A nanobody against shikimate kinase from Eubacteriales

The starting design is a nanobody that sits against the C-terminal region of shikimate kinase from Eubacteriales. All structures and binding effects here are computed rather than measured, and may be mistaken. Numbering is sequential along each chain, not by an antibody scheme.

Target sequence: MKARVSKCNNIILIGFMGTGKTTVGKLLAQRIGYRFVDTDQVIEQEVGLSIPEIFLKYGEQHFRQLEKQAIRRILTRSGMVLATGGGAVMDPANFSFLKEKGCVIALDASENTLWERLKAAKDRPMLFSDNPREKMKSLLEMRRPVYYKAHFVLPVDGKSPQEVVDDIIAIIKPEGGDDHTE

Starting design: QVQLVESGGGLVQAGGSLRLSCAASGRTEYVIRYGWFRQAPGKEREFVAAIRVIGGSTYYADSVKGRFTISRDNAKNTVYLQMNSLKPEDTAVYYCAARELKKRSRITDFDNGYWGQGTQVTVSS

In silico complex, binder last:
Amino acid sequence: MKARVSKCNNIILIGFMGTGKTTVGKLLAQRIGYRFVDTDQVIEQEVGLSIPEIFLKYGEQHFRQLEKQAIRRILTRSGMVLATGGGAVMDPANFSFLKEKGCVIALDASENTLWERLKAAKDRPMLFSDNPREKMKSLLEMRRPVYYKAHFVLPVDGKSPQEVVDDIIAIIKPEGGDDHTE
Amino acid sequence: QVQLVESGGGLVQAGGSLRLSCAASGRTEYVIRYGWFRQAPGKEREFVAAIRVIGGSTYYADSVKGRFTISRDNAKNTVYLQMNSLKPEDTAVYYCAARELKKRSRITDFDNGYWGQGTQVTVSS
């Protein structure tokens, strides 16, 4: 892209699982001419195992080191929409690095919206635990204050992916003019 | 839901400088831009400067361009207006403003936003 749509070198989407980071991220990247990258997919491709398999074989601490390394390797470049895993920003060093390398936008959804999406995605490991909605709620409550330290928090309840992308574009407007209205 | 408190106003001689601060609190995670406006006695409130939260782009009224600088400290949720080369016509109450995401808005449009109480700036000749 010869001229950037935004002054953000990278746009980084964070948030809980089920907020739509990957779907929104792909659409946004297409709209603004950026590449789309998902950190979890990069890790899985490089290791040759799924995230659950990595946790089982090597443990969570090992996964978090892979995640930290992947984030740093990916962000040696610019012009990306990056979706991170839901736990990536719980490491303050990761969060600080992401904020240094791009504009960090948290996609936020209500417990009800997240539960309906997670319930519908029958292949999620969380659904195999006792009382999975309460476990999701507890994890969300723990993580949400951290997500709220993003540069901007965008509510997504009741919005289509296209509407969320429209909102993000309005947030990131790059030209210093006042005529970026729709 | 967003509270804005201005400070740093006062009396200054022409040619002097002042730095205004605006402390933001409450639901600031939904704010997309901050701005400064001013109102002299008997005149309408006028736009001075704005800064976008994402990307940090700034915009200035022609009357202050080159003399005033808007900036923001993310960690402190504080917006600043550095005012240099002050003139008597800069005398006004200065207001901080914050805007949440809305459909169809210009960078100078804060009508549905949040506003501070204002701080007096007086420039003597």

In CDR1, the binder's E29 pairs backbone to backbone with the target's strand residue V153 and packs on it and on Y148. Beside it, Y30 hydrogen-bonds to target Y148 and lies against V153 and P155, while I32 rests on target F152. In CDR2, I54 meets a largely nonpolar target patch of C103, H151, F152, I171 and I172. In CDR3, L101 leans on the target helix at D167 and I171.

Each design is made from the template, meaning the best design so far, and compared with it. Every swap is in the binder.

The first design combines V31L and L101R, which hurt predicted binding badly. In the template V31 only grazes target F152, and L101 lies on D167 and I171. The variant has no reliable pose. Arginine might suit the aspartate yet cover the isoleucine poorly, but the effects of the two swaps cannot be separated.

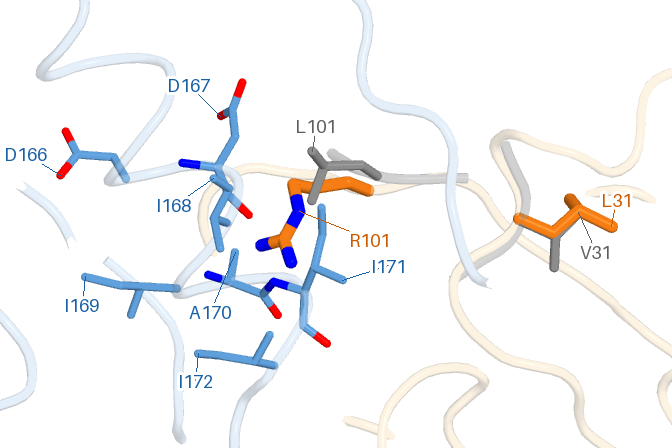
V31L and L101R overlaid on the template's pose near target D167, A170 and I171, with old side chains gray, new ones orange and target residues blue. Dashes in these pictures mark polar contacts in a single prediction; the discussion ignores those that don't recur across predictions.

With I54S and S105L together, predicted binding is greatly reduced, and the binder cannot be placed with confidence. Serine removes most of the hydrocarbon that I54 sets against the target's nonpolar patch, whereas S105 only brushes target D178 and T181. That makes position 54 the likelier cause, though neither swap is tested alone.

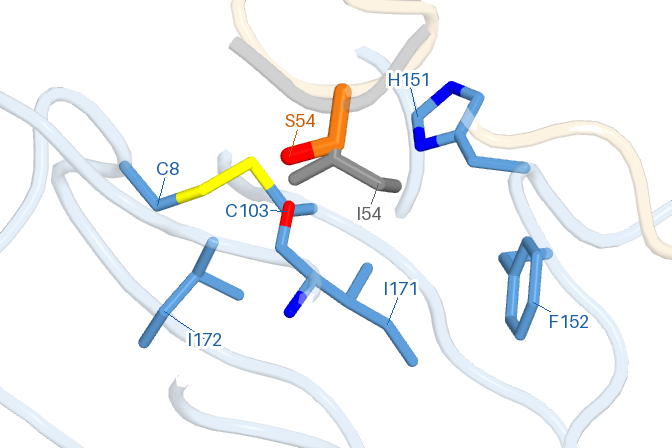
I54S overlaid on the template's pose, with target C103, H151, F152, I171 and I172.

Modelling suggests that the pair E29Y and V53Y diminishes binding. E29 sits on target Y148 and V153, and V53 just reaches H151. With tyrosines at both positions, no dependable pose emerges. Either ring may be too bulky for its site.

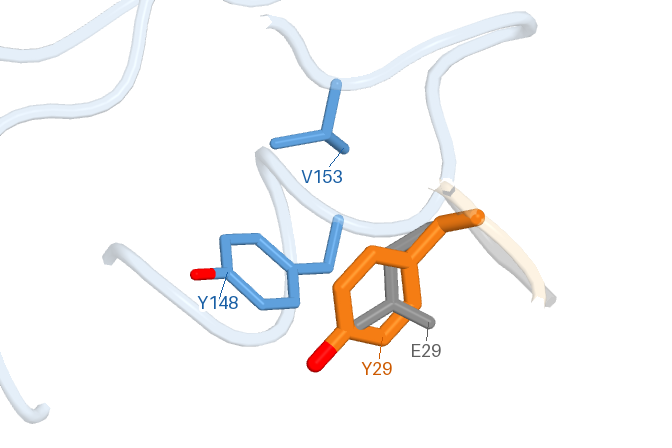
E29Y beside target Y148 and V153.

The next design carries R106K, which neither helps nor hurts predicted binding. R106 in CDR3 skims the target's acidic D178 and D179. Lysine keeps the positive charge but makes no lasting contact, while the binder's R104 picks up target T181. The arginine seems to contribute little, and the template is unchanged.

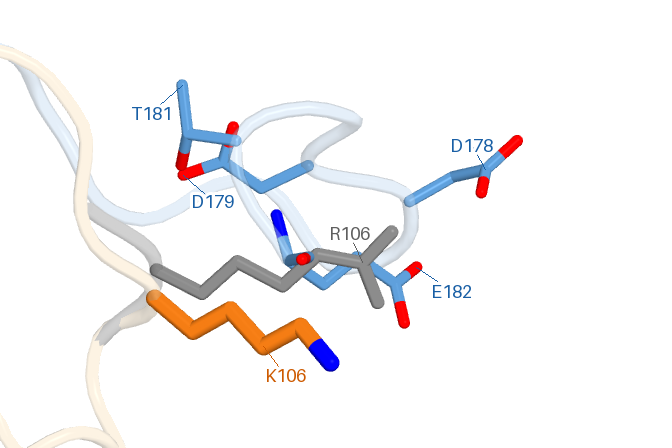
R106K near target D178, D179, T181 and E182.

After I54V, computed binding is improved. Valine is one carbon shorter than isoleucine but still branched and nonpolar. It keeps target C103, H151 and I171 while letting go of F152 and I172. The contacts alone do not explain the gain, although a smaller side chain may seat more easily in a tight spot. This design becomes the template.

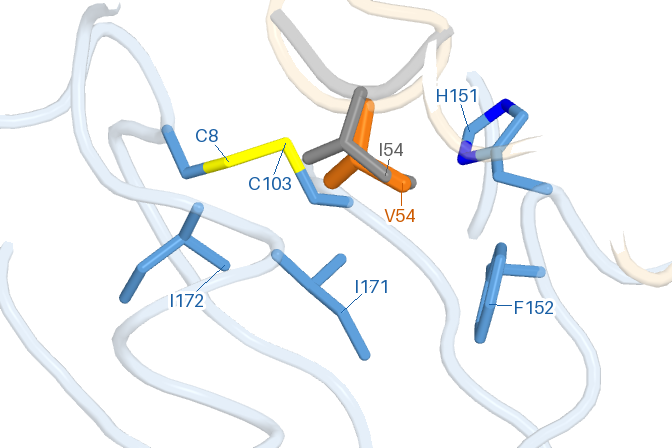
I54V among target C103, H151, F152, I171 and I172.

From what the model says, R52H likely enhances binding by a large margin. R52 in CDR2 hydrogen-bonds to the target backbone at A170, I171 and K173, around the end of the helix, and packs on K173. Histidine keeps the bond to I171 and packs on P174 instead. The binder's L101 also gains target A170, and its I107 gains P174. A compact ring may let CDR3 settle closer, and it avoids placing a full positive charge beside a lysine. R52H joins I54V in the template.

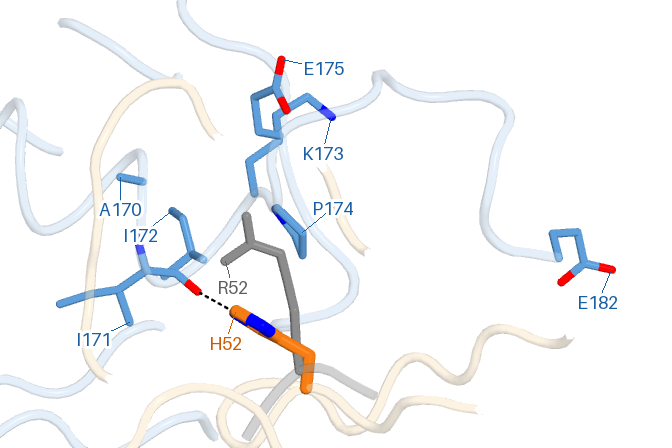
R52H beside target A170, I171, K173 and P174.

Shortening a CDR3 side chain with L101V hurts predicted binding severely. Leucine spans D167, A170 and I171 along the target helix. Valine keeps I171 and touches F152, but loses D167 and A170. The position appears to need leucine's reach, since staying nonpolar is not enough.

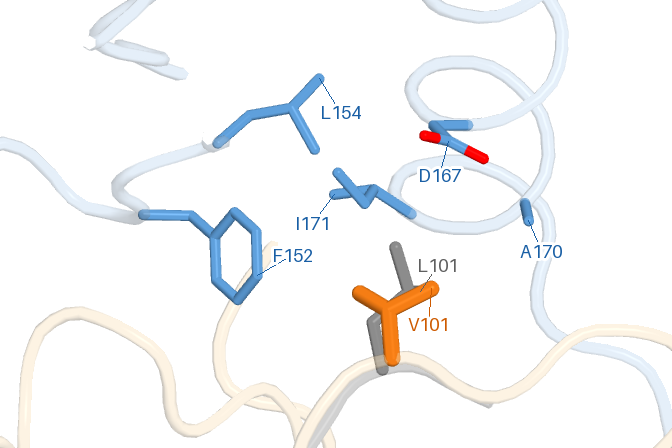
L101V with target F152, D167, A170 and I171.

Expected binding after G55Y is sharply reduced. G55 in CDR2 makes only glancing contact with target K7, C8 and C103, and the tyrosine variant finds no convincing pose. There may be no room for a ring, or the loop may need a backbone shape that glycine adopts most easily.

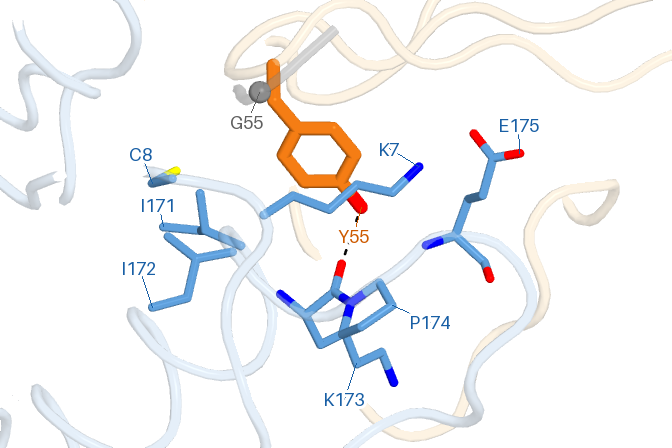
G55Y near target K7, C8 and the stretch from I171 to E175.

According to the model, R33H likely weakens binding a great deal. R33 in CDR1 lightly touches target P174 and E175, whereas histidine brushes D178, and the pose shifts. The binder's H52 now packs on target I171, but both H52 and I107 lose P174. The arginine may help to position its neighbours or complement the acidic tail, despite its slight direct contact.

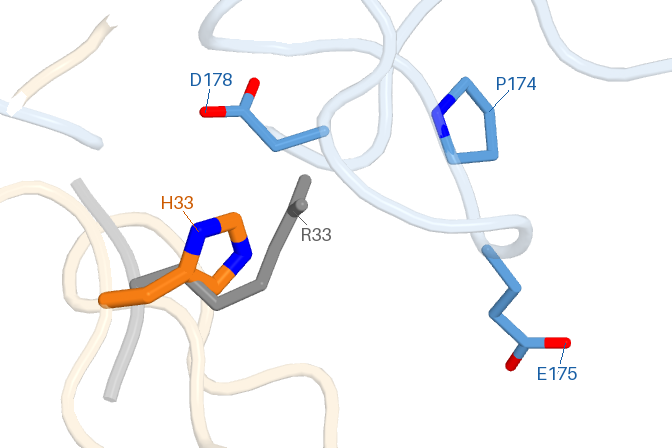
R33H near target P174, E175 and D178.

Another design pairs E29Q with I32L, which help predicted binding. Q29 keeps the packing on target Y148 and V153, along with the backbone bond to V153. L32 rests on target F152 and I171, as I32 does in the current template. The unchanged contacts leave the gain unexplained. Removing a charge or reshaping a nonpolar side chain could each contribute, so neither swap takes the credit. Both are carried into the template.

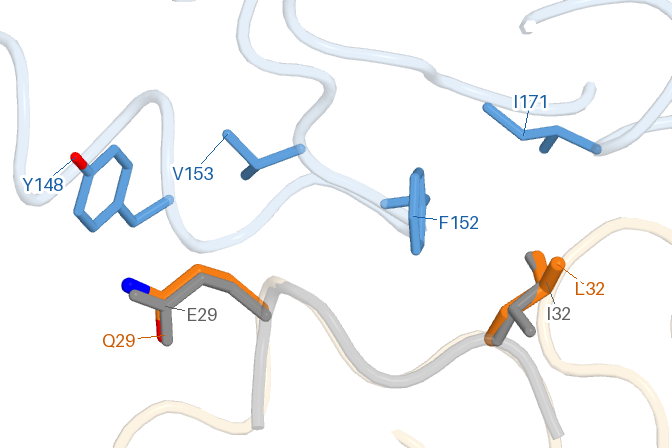
E29Q and I32L against target Y148, F152, V153 and I171.

With Y30S, modelled binding falls steeply. Tyrosine hydrogen-bonds to target Y148 and covers V153 and P155, while the serine variant has no trustworthy pose. Serine retains a hydroxyl, but is probably too short to put it in the same place, and it offers little surface for packing.

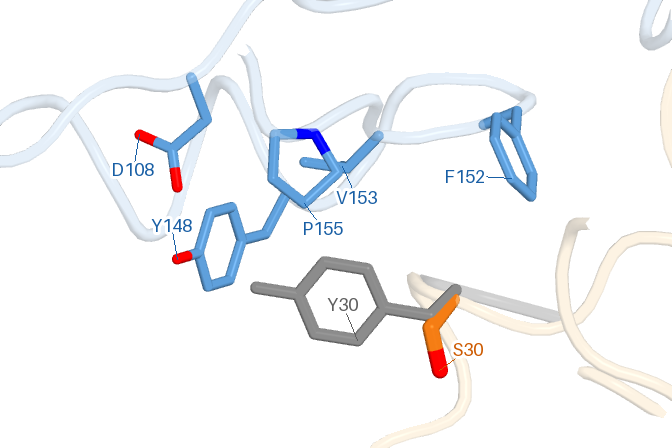
Y30S overlaid on the template's pose, with target Y148, V153 and P155.

The model indicates that Y30F likely has no appreciable effect on binding. Phenylalanine gives up the hydrogen bond to target Y148 but packs on it, and still covers V153 and P155. Together with the serine result, this suggests that the ring matters more than the hydroxyl. The template keeps tyrosine.

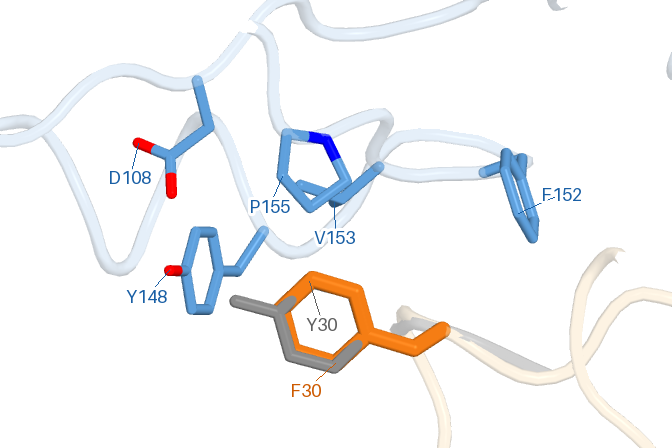
Y30F against target Y148, V153 and P155.

Introducing L32W and V54Y together is predicted to hurt binding greatly. In this template both L32 and V54 pack on target F152 and I171, and V54 also touches C103. The variant has no secure placement. Two large rings aimed at the same patch probably crowd it, though either might be disruptive alone.

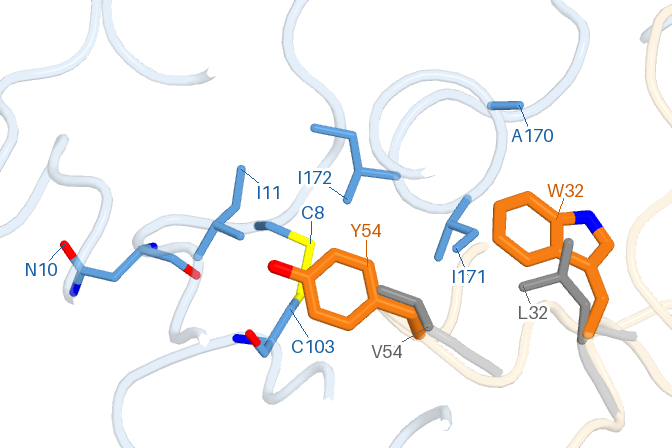
L32W and V54Y overlaid on the template's pose near target C103, A170, I171 and I172.

Binding after R106Y is, by prediction, about unchanged. R106 now packs on target D178, while tyrosine lies on G177 in a shifted pose. As with lysine earlier, this position by the target's tail tolerates a swap without benefiting, so arginine stays.

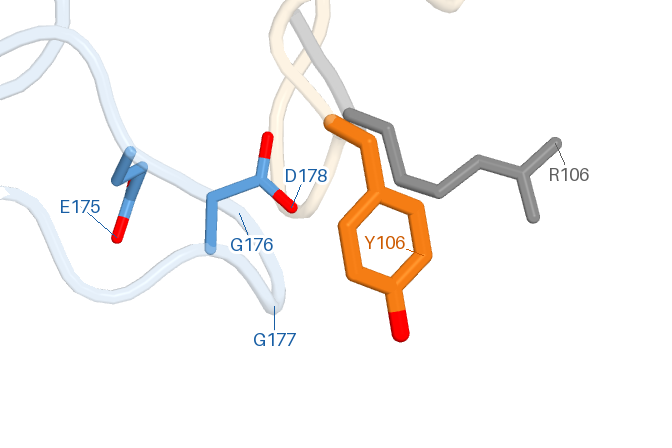
R106Y beside target E175, G176, G177 and D178.

In the model, Y30E with T58S likely diminishes binding markedly, and no reliable pose is found. T58 has no consistent target contact, whereas glutamate replaces the ring lying on target V153 and P155 with a charged group. Position 30 is the likelier cause, given the serine result, but T58S is not tested separately.

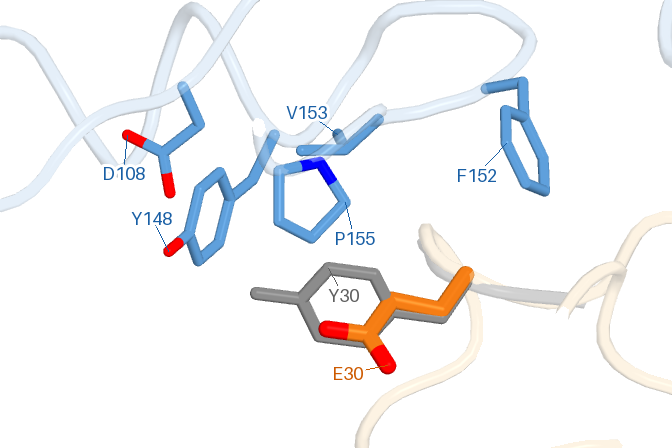
Y30E overlaid on the template's pose, with target D108, Y148, V153 and P155.

The single swap Y30L does great harm to predicted binding. Leucine keeps target P155 but loses Y148 and V153, and the pose shifts. The effect reaches CDR2, where H52 loses both its bond to the target's I171 backbone and its packing on P174, and V54 loses F152. Nonpolar character alone seems insufficient at position 30, where a flat ring may help to orient the whole binder.

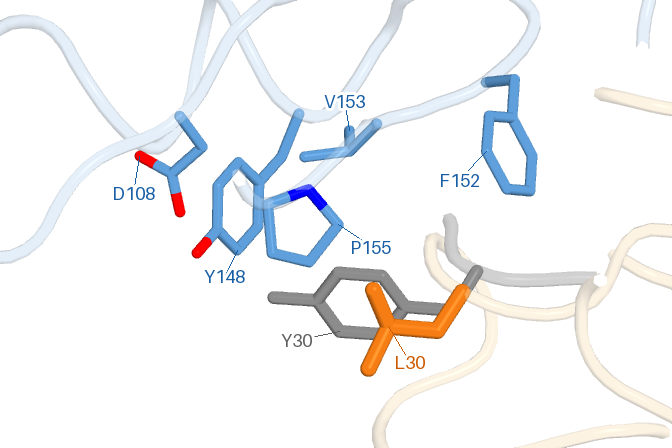
Y30L with target Y148, F152, V153 and P155.

The best design overall carries E29Q, I32L, R52H and I54V. It is predicted to bind far better than the starting design, and its interface is modelled with confidence.

Final design: QVQLVESGGGLVQAGGSLRLSCAASGRTQYVLRYGWFRQAPGKEREFVAAIHVVGGSTYYADSVKGRFTISRDNAKNTVYLQMNSLKPEDTAVYYCAARELKKRSRITDFDNGYWGQGTQVTVSS

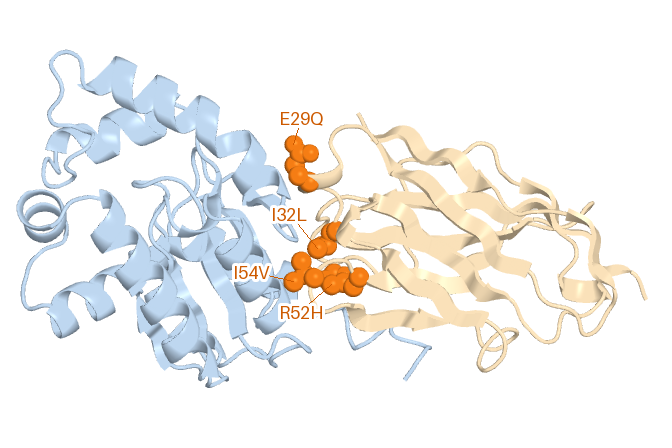
The whole final complex, with the target pale blue, the binder pale orange and the side chains that differ from the start as orange spheres.

For this target, the predictions favor a binder that joins the strand around F152 and V153 to the helix around I171 and the loop beyond it. Along the strand, they favor a backbone pairing from binder position 29 to target V153 and an aromatic ring, tyrosine or phenylalanine, at position 30. Over target F152 and I171 they favor modest aliphatic side chains, with valine at 54 and leucine at 32, the latter tested only alongside Q29. Position 101 does best with leucine reaching along the helix, and position 52 with histidine bonding to the I171 backbone and resting on P174.

At the rim of the final model, binder K103 forms a salt bridge with target D167, I107 packs on P174 and E175, and Y59 touches T181, though none of these positions is varied. Position 106 appears tolerant. The predictions argue against losing the ring at 30, shortening L101, or replacing R33 with histidine or G55 with tyrosine, even though those last two positions hardly contact the target. Less certainly, because the swaps come in pairs, they also discourage large rings at 29, 32, 53 and 54, serine at 54 and arginine at 101.